Engineer: This site on a nucleotidyltransferase domain-containing protein from Alphaproteobacteria mixes greasy side chains with charged ones, across a helix and a loop. A binder has to cover the first kind without burying the second unpaired.

The target sequence is: MGAEPETKGNRKKVSYVGVPAVFKLELACKHLNDAYEGFGCYLVGSALERADWRDVDVVLILDDDAFAREFPSADLRGGNFELDTKWLIHTVALSDWLKEQTGLPIDFKIQPQTWANERHKGMRHAKGMRVTRERSE

The starting minibinder, 82 residues long, is: SMVEILKEQFPDFTRRQAEINAEIMLDFLSYISEDFDEDMTPEELIELMDDDGIGVDKEFLKNPDYYLDFFKRLMEIYRESQ

In silico complex, binder last:
Amino acid sequence: MGAEPETKGNRKKVSYVGVPAVFKLELACKHLNDAYEGFGCYLVGSALERADWRDVDVVLILDDDAFAREFPSADLRGGNFELDTKWLIHTVALSDWLKEQTGLPIDFKIQPQTWANERHKGMRHAKGMRVTRERSE
Amino acid sequence: SMVEILKEQFPDFTRRQAEINAEIMLDFLSYISEDFDEDMTPEELIELMDDDGIGVDKEFLKNPDYYLDFFKRLMEIYRESQ
């Protein structure tokens, strides 16, 4: 007898954003993935770690060059991009949009890849039905 | 149709959004379809999803019979399409 497939009866939890809210989150993230060039949306933080999460932390990760093109006035050193006015307006507006689309307490940020990789060293879970299901066959 | 059920559940969806969400839903249903039983209790459905690594949120827990019926309707459509 082989081990049961991880998708049957022993699958590790992917995140603590559960059914049915997760379906709205996936849809909203799909729209962002389609609208921005980059690596797409990822769930990070406590919603991956514990059932009693209070915020749903979503990051949209762009490669560094794409980020600089999107936010040409942003200083990319050490997270100083968060002082950029265009970045702030986009981040606040999209965070509010995500809250409306999902009903979840979204904390949304757009991040350059190098900074995001240094900061989010734990698990990240891709959201938005990115055809990363290339293994569906 | 699955799209119409999803538009009922999520009334703010445009038709295109409901179509995209249906693809997400089909993938979800494929994980539970083998063990899904129309006579199961909400608690059994929660356990089935948990065994597959898929949790439920507080809205599900507040309205378990509603979501059981929701997934019964979706599963019927899924199985007819297979």
């Amino acid at each position: 007898m082989g081990a049961e497939p991880e998708t049957k009866g022993n699958r590790k939890k992917v995140s603590y954003v559960g059914v049915p809210a997760v379906f709205k989150l996936e849809l909203a993230c799909k729209h962002l993935n389609d609208a921005y060039e980059g690596f797409g949306c990822y769930l990070v933080g406590s919603a991956l770690e514990r059932a009693d999460w209070r915020d749903v932390d979503v990051v949209l990760i762009l490669d560094d060059d794409a980020f600089a093109r999107e936010f040409p006035s942003a200083d990319l050193r050490g997270g100083n991009f968060e002082l950029d006015t265009k970045w702030l307006i986009h981040t606040v507006a999209l965070s509010d949009w995500l809250k409306e689309q999902t009903g979840l307490p979204i904390d949304f940020k757009i991040q350059p890849q190098t900074w995001a990789n240094e900061r989010h060293k734990g698990m990240r879970h891709a959201k938005g039905m990115r055809v990363t299901r290339e293994r569906s066959e | 149709s699955m799209v119409e059920i999803l538009k009922e559940q999520f009334p703010d969806f445009t038709r295109r959004q409901a179509e995209i969400n249906a693809e997400i839903m089909l993938d979800f249903l494929s994980y539970i379809s083998e063990d899904f039983d129309e006579d199961m209790t909400p608690e059994e459905l929660i356990e089935l999803m948990d065994d597959d690594g898929i949790g439920v949120d507080k809205e599900f827990l507040k309205n378990p019979d509603y979501y059981l019926d929701f997934f019964k309707r979706l599963m019927e459509i899924y199985r007819e399409s297979q």

Analyst: All structures and effects on binding here come from computation, not experiment. Initially, the binder's second helix lies against target Phe23 and Leu27, while its loop carrying Gly55 and Asp57 forms backbone hydrogen bonds with target Val19. Each candidate is compared with the baseline, the best design so far.

Engineer: What happens with phenylalanine in place of the binder's Gln17 and alanine in place of Gly55?

Analyst: The pair is predicted to be neutral, so the baseline stays. Phe17 keeps glutamine's contact with target Leu27 and adds His31, while Ala55 adds packing against target Lys13 and Tyr16. However, the pose shifts and binder Phe13 leaves target Leu27, so gains and losses may cancel.

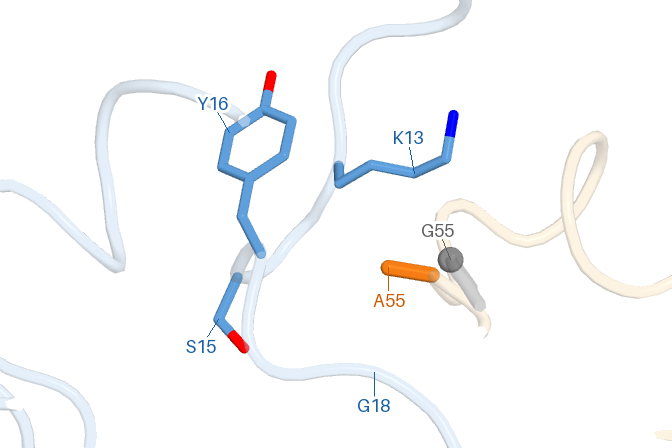
Alanine (orange) in place of Gly55 (gray), with target Lys13, Ser15, Tyr16 and Gly18 in blue. These views use one predicted model apiece and draw its polar contacts as dashes; some don't hold up in repeat predictions, and the text doesn't count them.

Engineer: In the third helix, what about threonine in place of Asp50 and glycine in place of Asp52?

Analyst: That candidate ranks lower. Asp50 grazes target Arg11 and Lys13, threonine grazes Val14 instead, and position 52 has no lasting contact either way. Removing negative charge near a basic loop may be the cost.

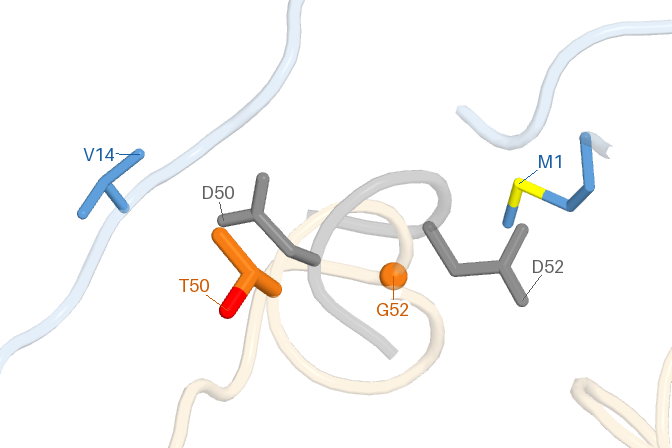
Threonine in place of Asp50 and glycine in place of Asp52, with target Met1 and Val14, the old binder overlaid on the new pose.

Engineer: And phenylalanine in place of Val56, in the binder's loop?

Analyst: It is expected to reduce affinity sharply. Valine only brushes target Gly18 and Val19, yet with phenylalanine no reliable binding arrangement emerges. The ring may be too bulky for this loop.

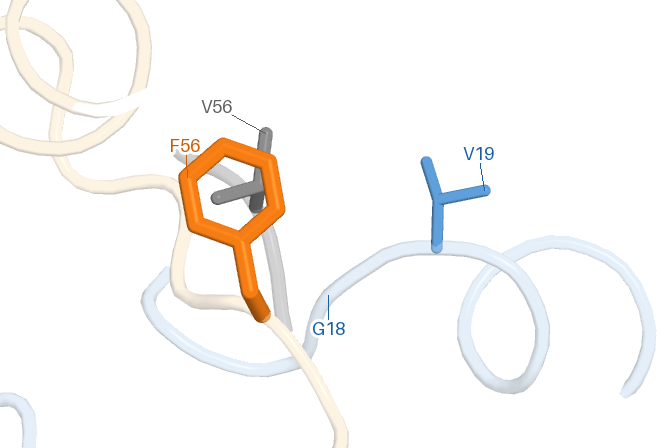
Phenylalanine in place of Val56, with target Gly18 and Val19.

Engineer: How about valine in place of Phe28 with asparagine in place of Asp57?

Analyst: This scores far below the baseline. Phe28 ordinarily covers target Phe23, and Asp57 hydrogen-bonds to the backbone of target Val19 and Ala21. The candidate cannot be placed with confidence, and either substitution could be responsible.

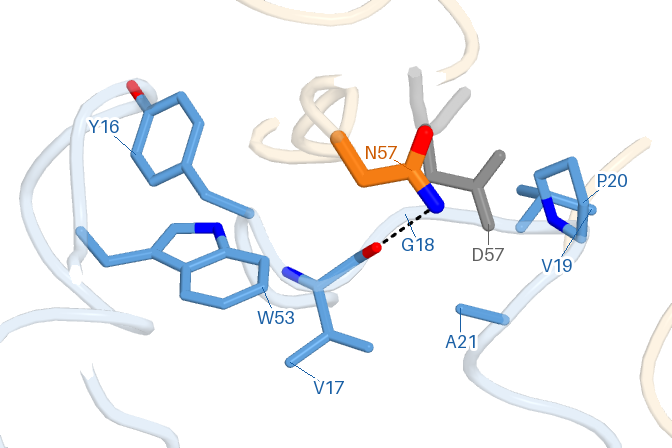
Asparagine in place of Asp57, with target Gly18, Val19, Pro20 and Ala21.

Engineer: What does tyrosine in place of Gly53 do in the loop?

Analyst: It is predicted to be deleterious. Both residues merely skim the target around Lys13 and Val14. The ring gains no firm packing and may cost flexibility that glycine allows.

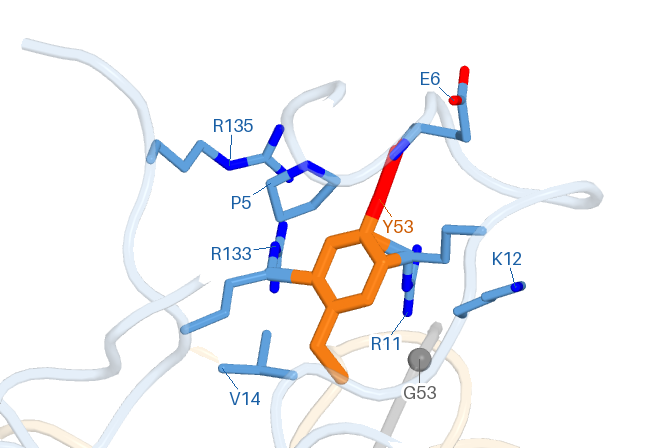
Tyrosine in place of Gly53, with target Arg11, Lys12 and Val14.

Engineer: And tryptophan in place of Asp51, in the third helix?

Analyst: It ranks lower. Aspartate has no stable partner, whereas tryptophan rests against target Thr7 and Lys8. That added contact doesn't explain the decline, though lost negative charge might.

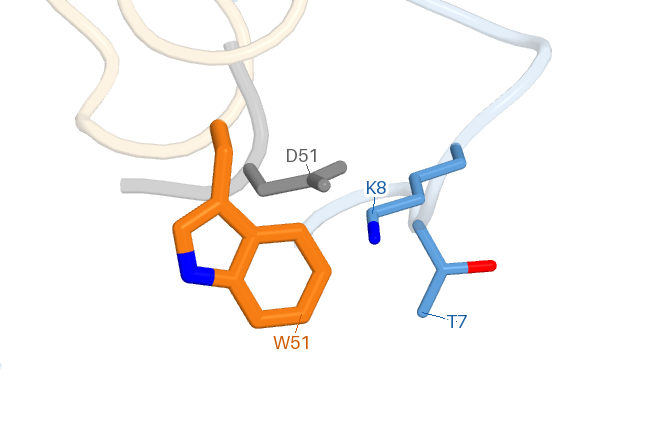
Tryptophan in place of Asp51, with target Thr7 and Lys8, the old binder overlaid on the new pose.

Engineer: In the fifth helix, how does phenylalanine in place of Tyr67 fare?

Analyst: It scores below the baseline. Tyrosine sits against target Pro20, while phenylalanine meets target Phe23 in a different pose. Only a hydroxyl is removed, which suggests that it helps set the binder's orientation.

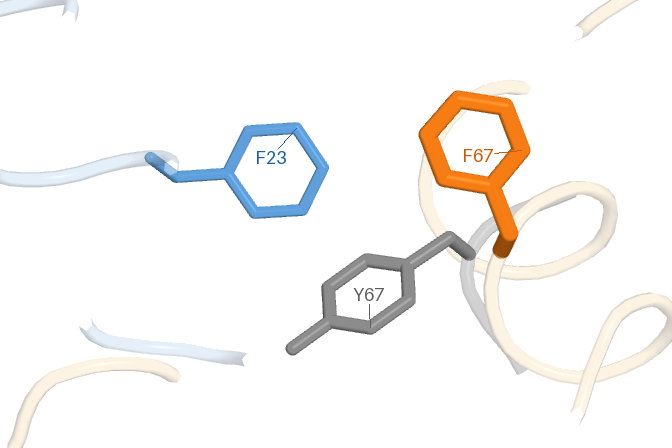
Phenylalanine in place of Tyr67, with target Phe23, the old binder overlaid on the new pose.

Engineer: What about leucine in place of Val56 plus methionine in place of Glu59, in the fourth helix?

Analyst: Together they are predicted to be strongly deleterious. The original residues lightly touch target Gly18, Val19 and Pro20, and the candidate has no dependable pose. Position 56 may again resist enlargement, but methionine's share is unknown.

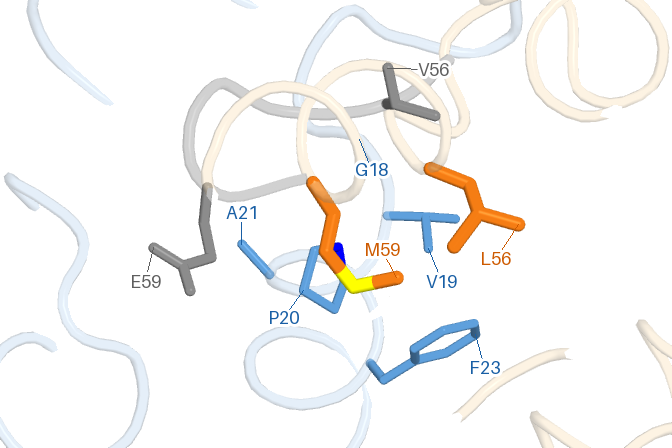
Leucine in place of Val56 and methionine in place of Glu59, overlaid on the earlier pose with target Gly18, Val19 and Pro20.

Engineer: In the second helix, what of tryptophan in place of Glu34 and isoleucine in place of Asp35?

Analyst: That ranks far lower. Neither acid holds a steady target contact, yet the binder's placement becomes uncertain. Direct contacts offer no explanation.

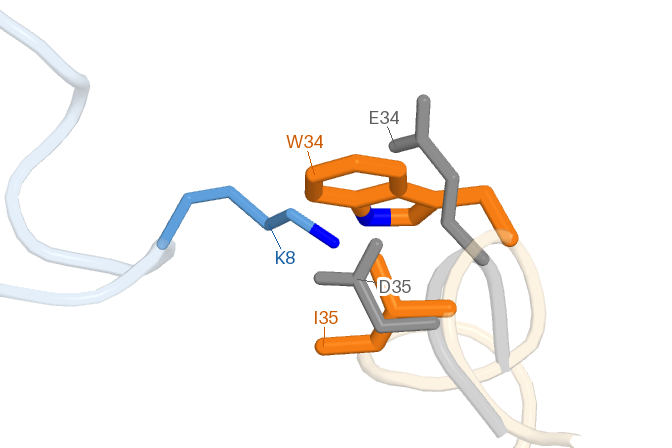
Tryptophan in place of Glu34 and isoleucine in place of Asp35, overlaid on the earlier pose with target Lys8.

Engineer: And lysine in place of Tyr67?

Analyst: It is expected to reduce affinity greatly. The ring that covers target Pro20 is gone, and no convincing complex forms. Since phenylalanine costs less, both ring and hydroxyl probably matter.

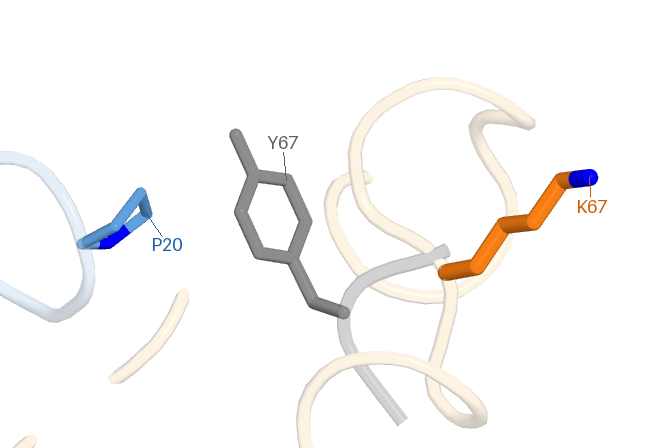
Lysine in place of Tyr67, overlaid on the earlier pose with target Pro20.

Engineer: What follows from glutamate in place of Asp35 and glycine in place of Asp50?

Analyst: The candidate scores far below the baseline. Asp35 has no regular partner and Asp50 only brushes target Arg11 and Lys13, but the pose becomes unreliable. Glycine may loosen the third helix, although the substitutions cannot be separated.

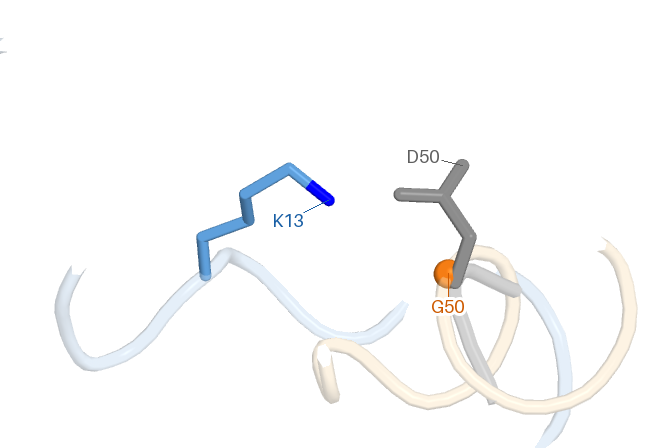
Glycine in place of Asp50, overlaid on the earlier pose with target Lys13.

Engineer: How about lysine in place of Phe60, in the fourth helix?

Analyst: It is predicted to be severely deleterious. Phenylalanine presses against target Val19, and with lysine the binder finds no trustworthy position. A charge probably suits this hydrophobic patch poorly.

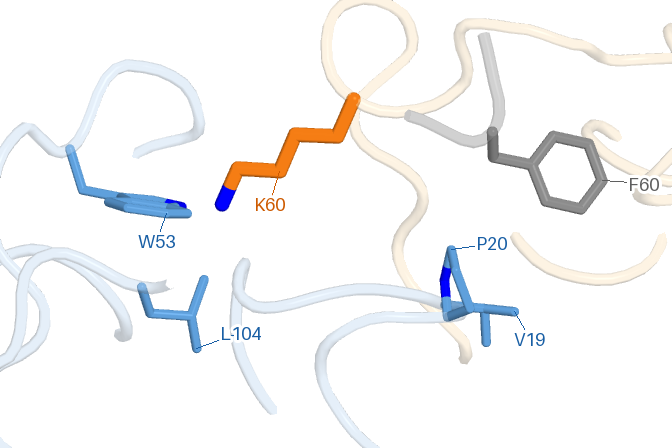
Lysine in place of Phe60, overlaid on the earlier pose with target Val19 and Pro20.

Engineer: What about isoleucine in place of Met25, in the second helix, with alanine in place of Gly55?

Analyst: This ranks higher, and both substitutions enter the baseline. Isoleucine retains methionine's contact with target Phe23. Ala55 keeps the backbone bond to target Val19 and adds packing against Lys13 and Tyr16, while binder Gly53 gains a backbone bond to target Val14. A snugger loop is plausible, but neither substitution is isolated.

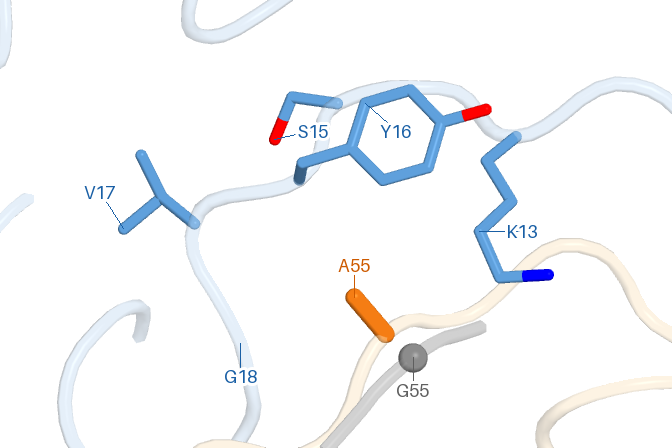
Alanine in place of Gly55, with target Lys13, Tyr16 and Gly18.

Engineer: And tyrosine in place of Phe13 with serine in place of Asp57, both in loops?

Analyst: They score level with the baseline and are not kept. Tyrosine still covers target Leu27. Serine loses aspartate's packing and its bond to target Ala21, but preserves the backbone pairing with target Val19 and bonds to it additionally, which may compensate.

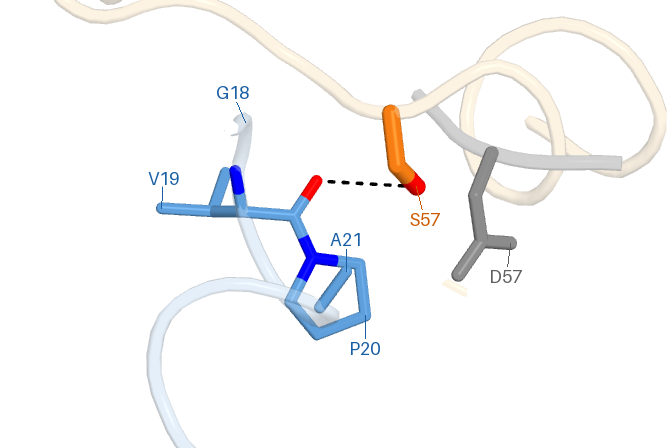
Serine in place of Asp57, with target Gly18, Val19, Pro20 and Ala21.

Engineer: How does aspartate in place of Gly53 fare?

Analyst: It is expected to reduce affinity. Aspartate forms a salt bridge with target Arg11 and leans on Lys13, but the backbone bond to target Val14 goes, as does binder Ala55's contact with Lys13. Taken with the tyrosine result, this suggests the loop needs glycine's small size or flexibility.

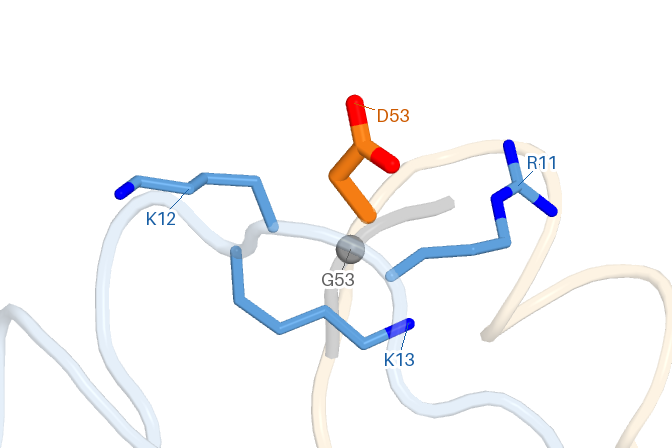
Aspartate in place of Gly53, with target Arg11, Lys12 and Lys13.

Engineer: In the second helix, what about methionine in place of Asn21?

Analyst: It is expected to enhance affinity and joins the baseline. Asparagine's hydrogen bond to the backbone of target Phe23 gives way to packing across target Phe23, Lys24 and Leu27, and binder Ile24 also reaches Phe23. Burying this nonpolar surface seems to outweigh the lost bonds, including binder Gly53's to target Val14.

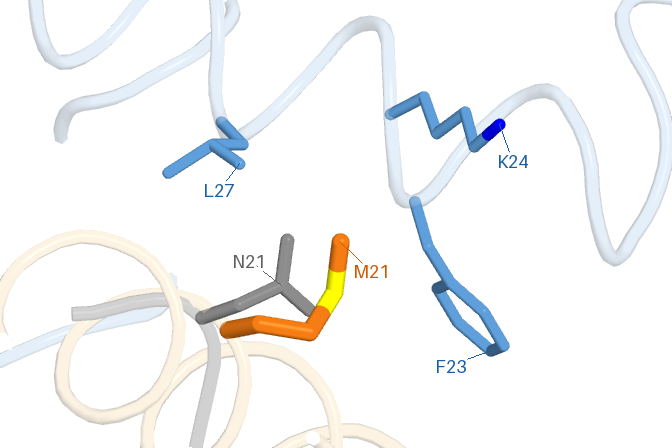
Methionine in place of Asn21, with target Phe23, Lys24 and Leu27.

Engineer: And leucine in place of Gln17 together with leucine in place of Ile24?

Analyst: That candidate ranks far lower. Position 17 stays marginal, while Leu24 keeps target Glu26 and Leu27 but loses Phe23. Binder Met49 also leaves target Val19. Isoleucine's branching may fit better, though the pair leaves that unproven.

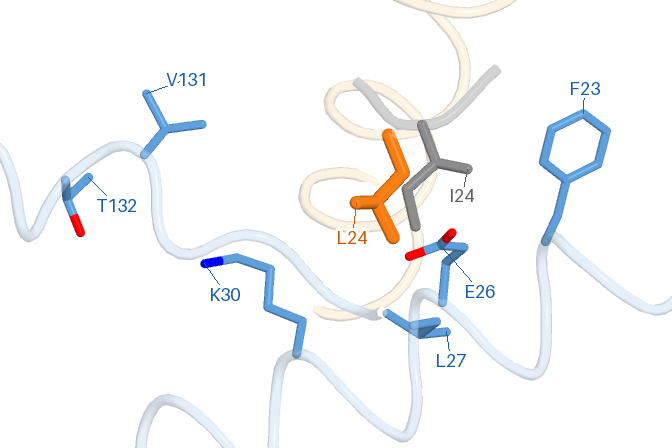
Leucine in place of Ile24, with target Phe23, Glu26 and Leu27.

Engineer: What does phenylalanine in place of Gln17 do alone?

Analyst: It scores below the baseline. The ring settles against target Leu27 and His31, which glutamine now only grazes, while binder Tyr31 loses its hydrogen bond to target Arg11. These mixed changes don't clearly explain the drop.

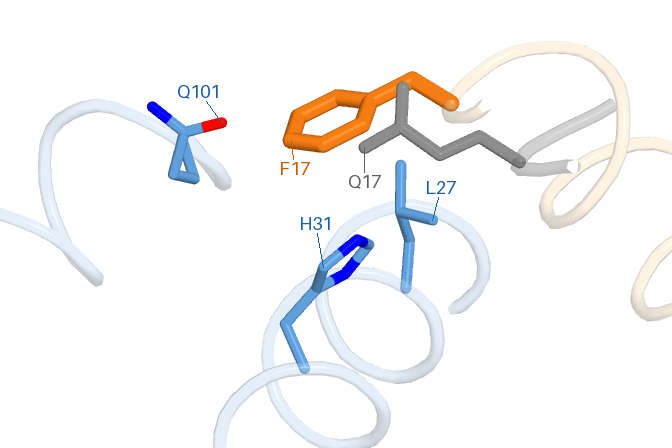
Phenylalanine in place of Gln17, with target Leu27, His31 and Gln101.

Engineer: And glutamine in place of Ile25?

Analyst: It is predicted to be neutral, so isoleucine stays. Glutamine also lies against target Phe23, suggesting that this position tolerates polarity. Binder Tyr31's bond to target Arg11 disappears here too, apparently at little cost.

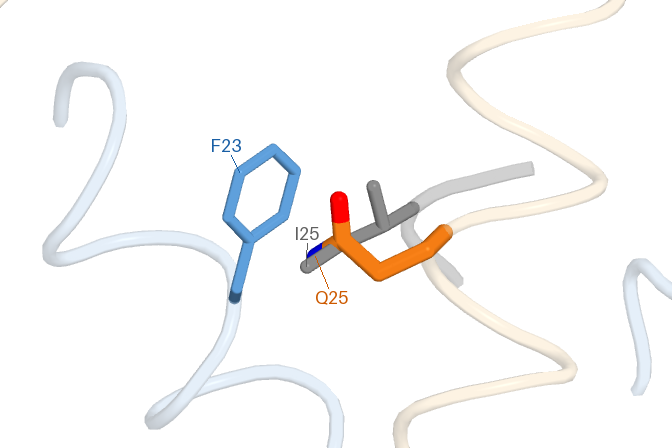
Glutamine in place of Ile25, with target Phe23.

Engineer: Which design is best overall?

Analyst: The one carrying Met21, Ile25 and Ala55, which ranks far higher than the start and has a confidently predicted interface.

Its sequence is: SMVEILKEQFPDFTRRQAEIMAEIILDFLSYISEDFDEDMTPEELIELMDDDGIAVDKEFLKNPDYYLDFFKRLMEIYRESQ

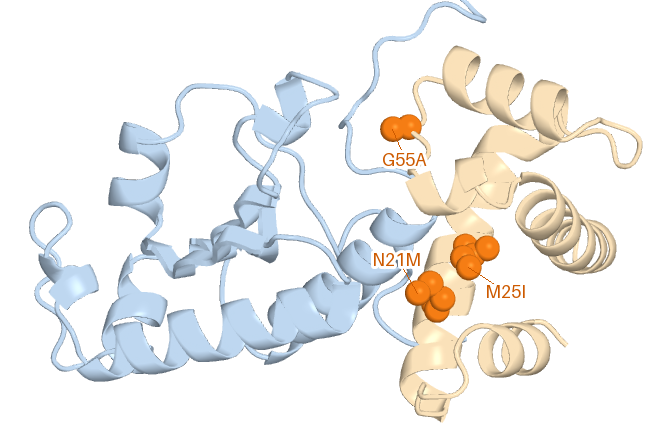
The final complex, with the target pale blue, the binder pale orange and side chains that differ from the start as orange spheres.

Engineer: So what does this target want from a binder?

Analyst: The predictions favor nonpolar cover for target Phe23 and Leu27, supplied by binder Met21 and Ile24 alongside Phe13, Ile20 and Phe28, with isoleucine or glutamine at position 25. Around target Val19 and Pro20, they favor the binder's aromatic Phe60 and Tyr67, supported by Met49 and Phe71. The binder's loop does best with small residues, Gly53, Ala55 and Val56, and with positions 55 and 57 pairing with the backbone of target Val19.

They argue against lysine at binder positions 60 or 67, added bulk at 53 or 56, and removing the third helix's acids, where Asp50 ends up forming a salt bridge with target Lys13. Large rings at peripheral binder positions 17 and 51 are also disfavored, even though they add contacts.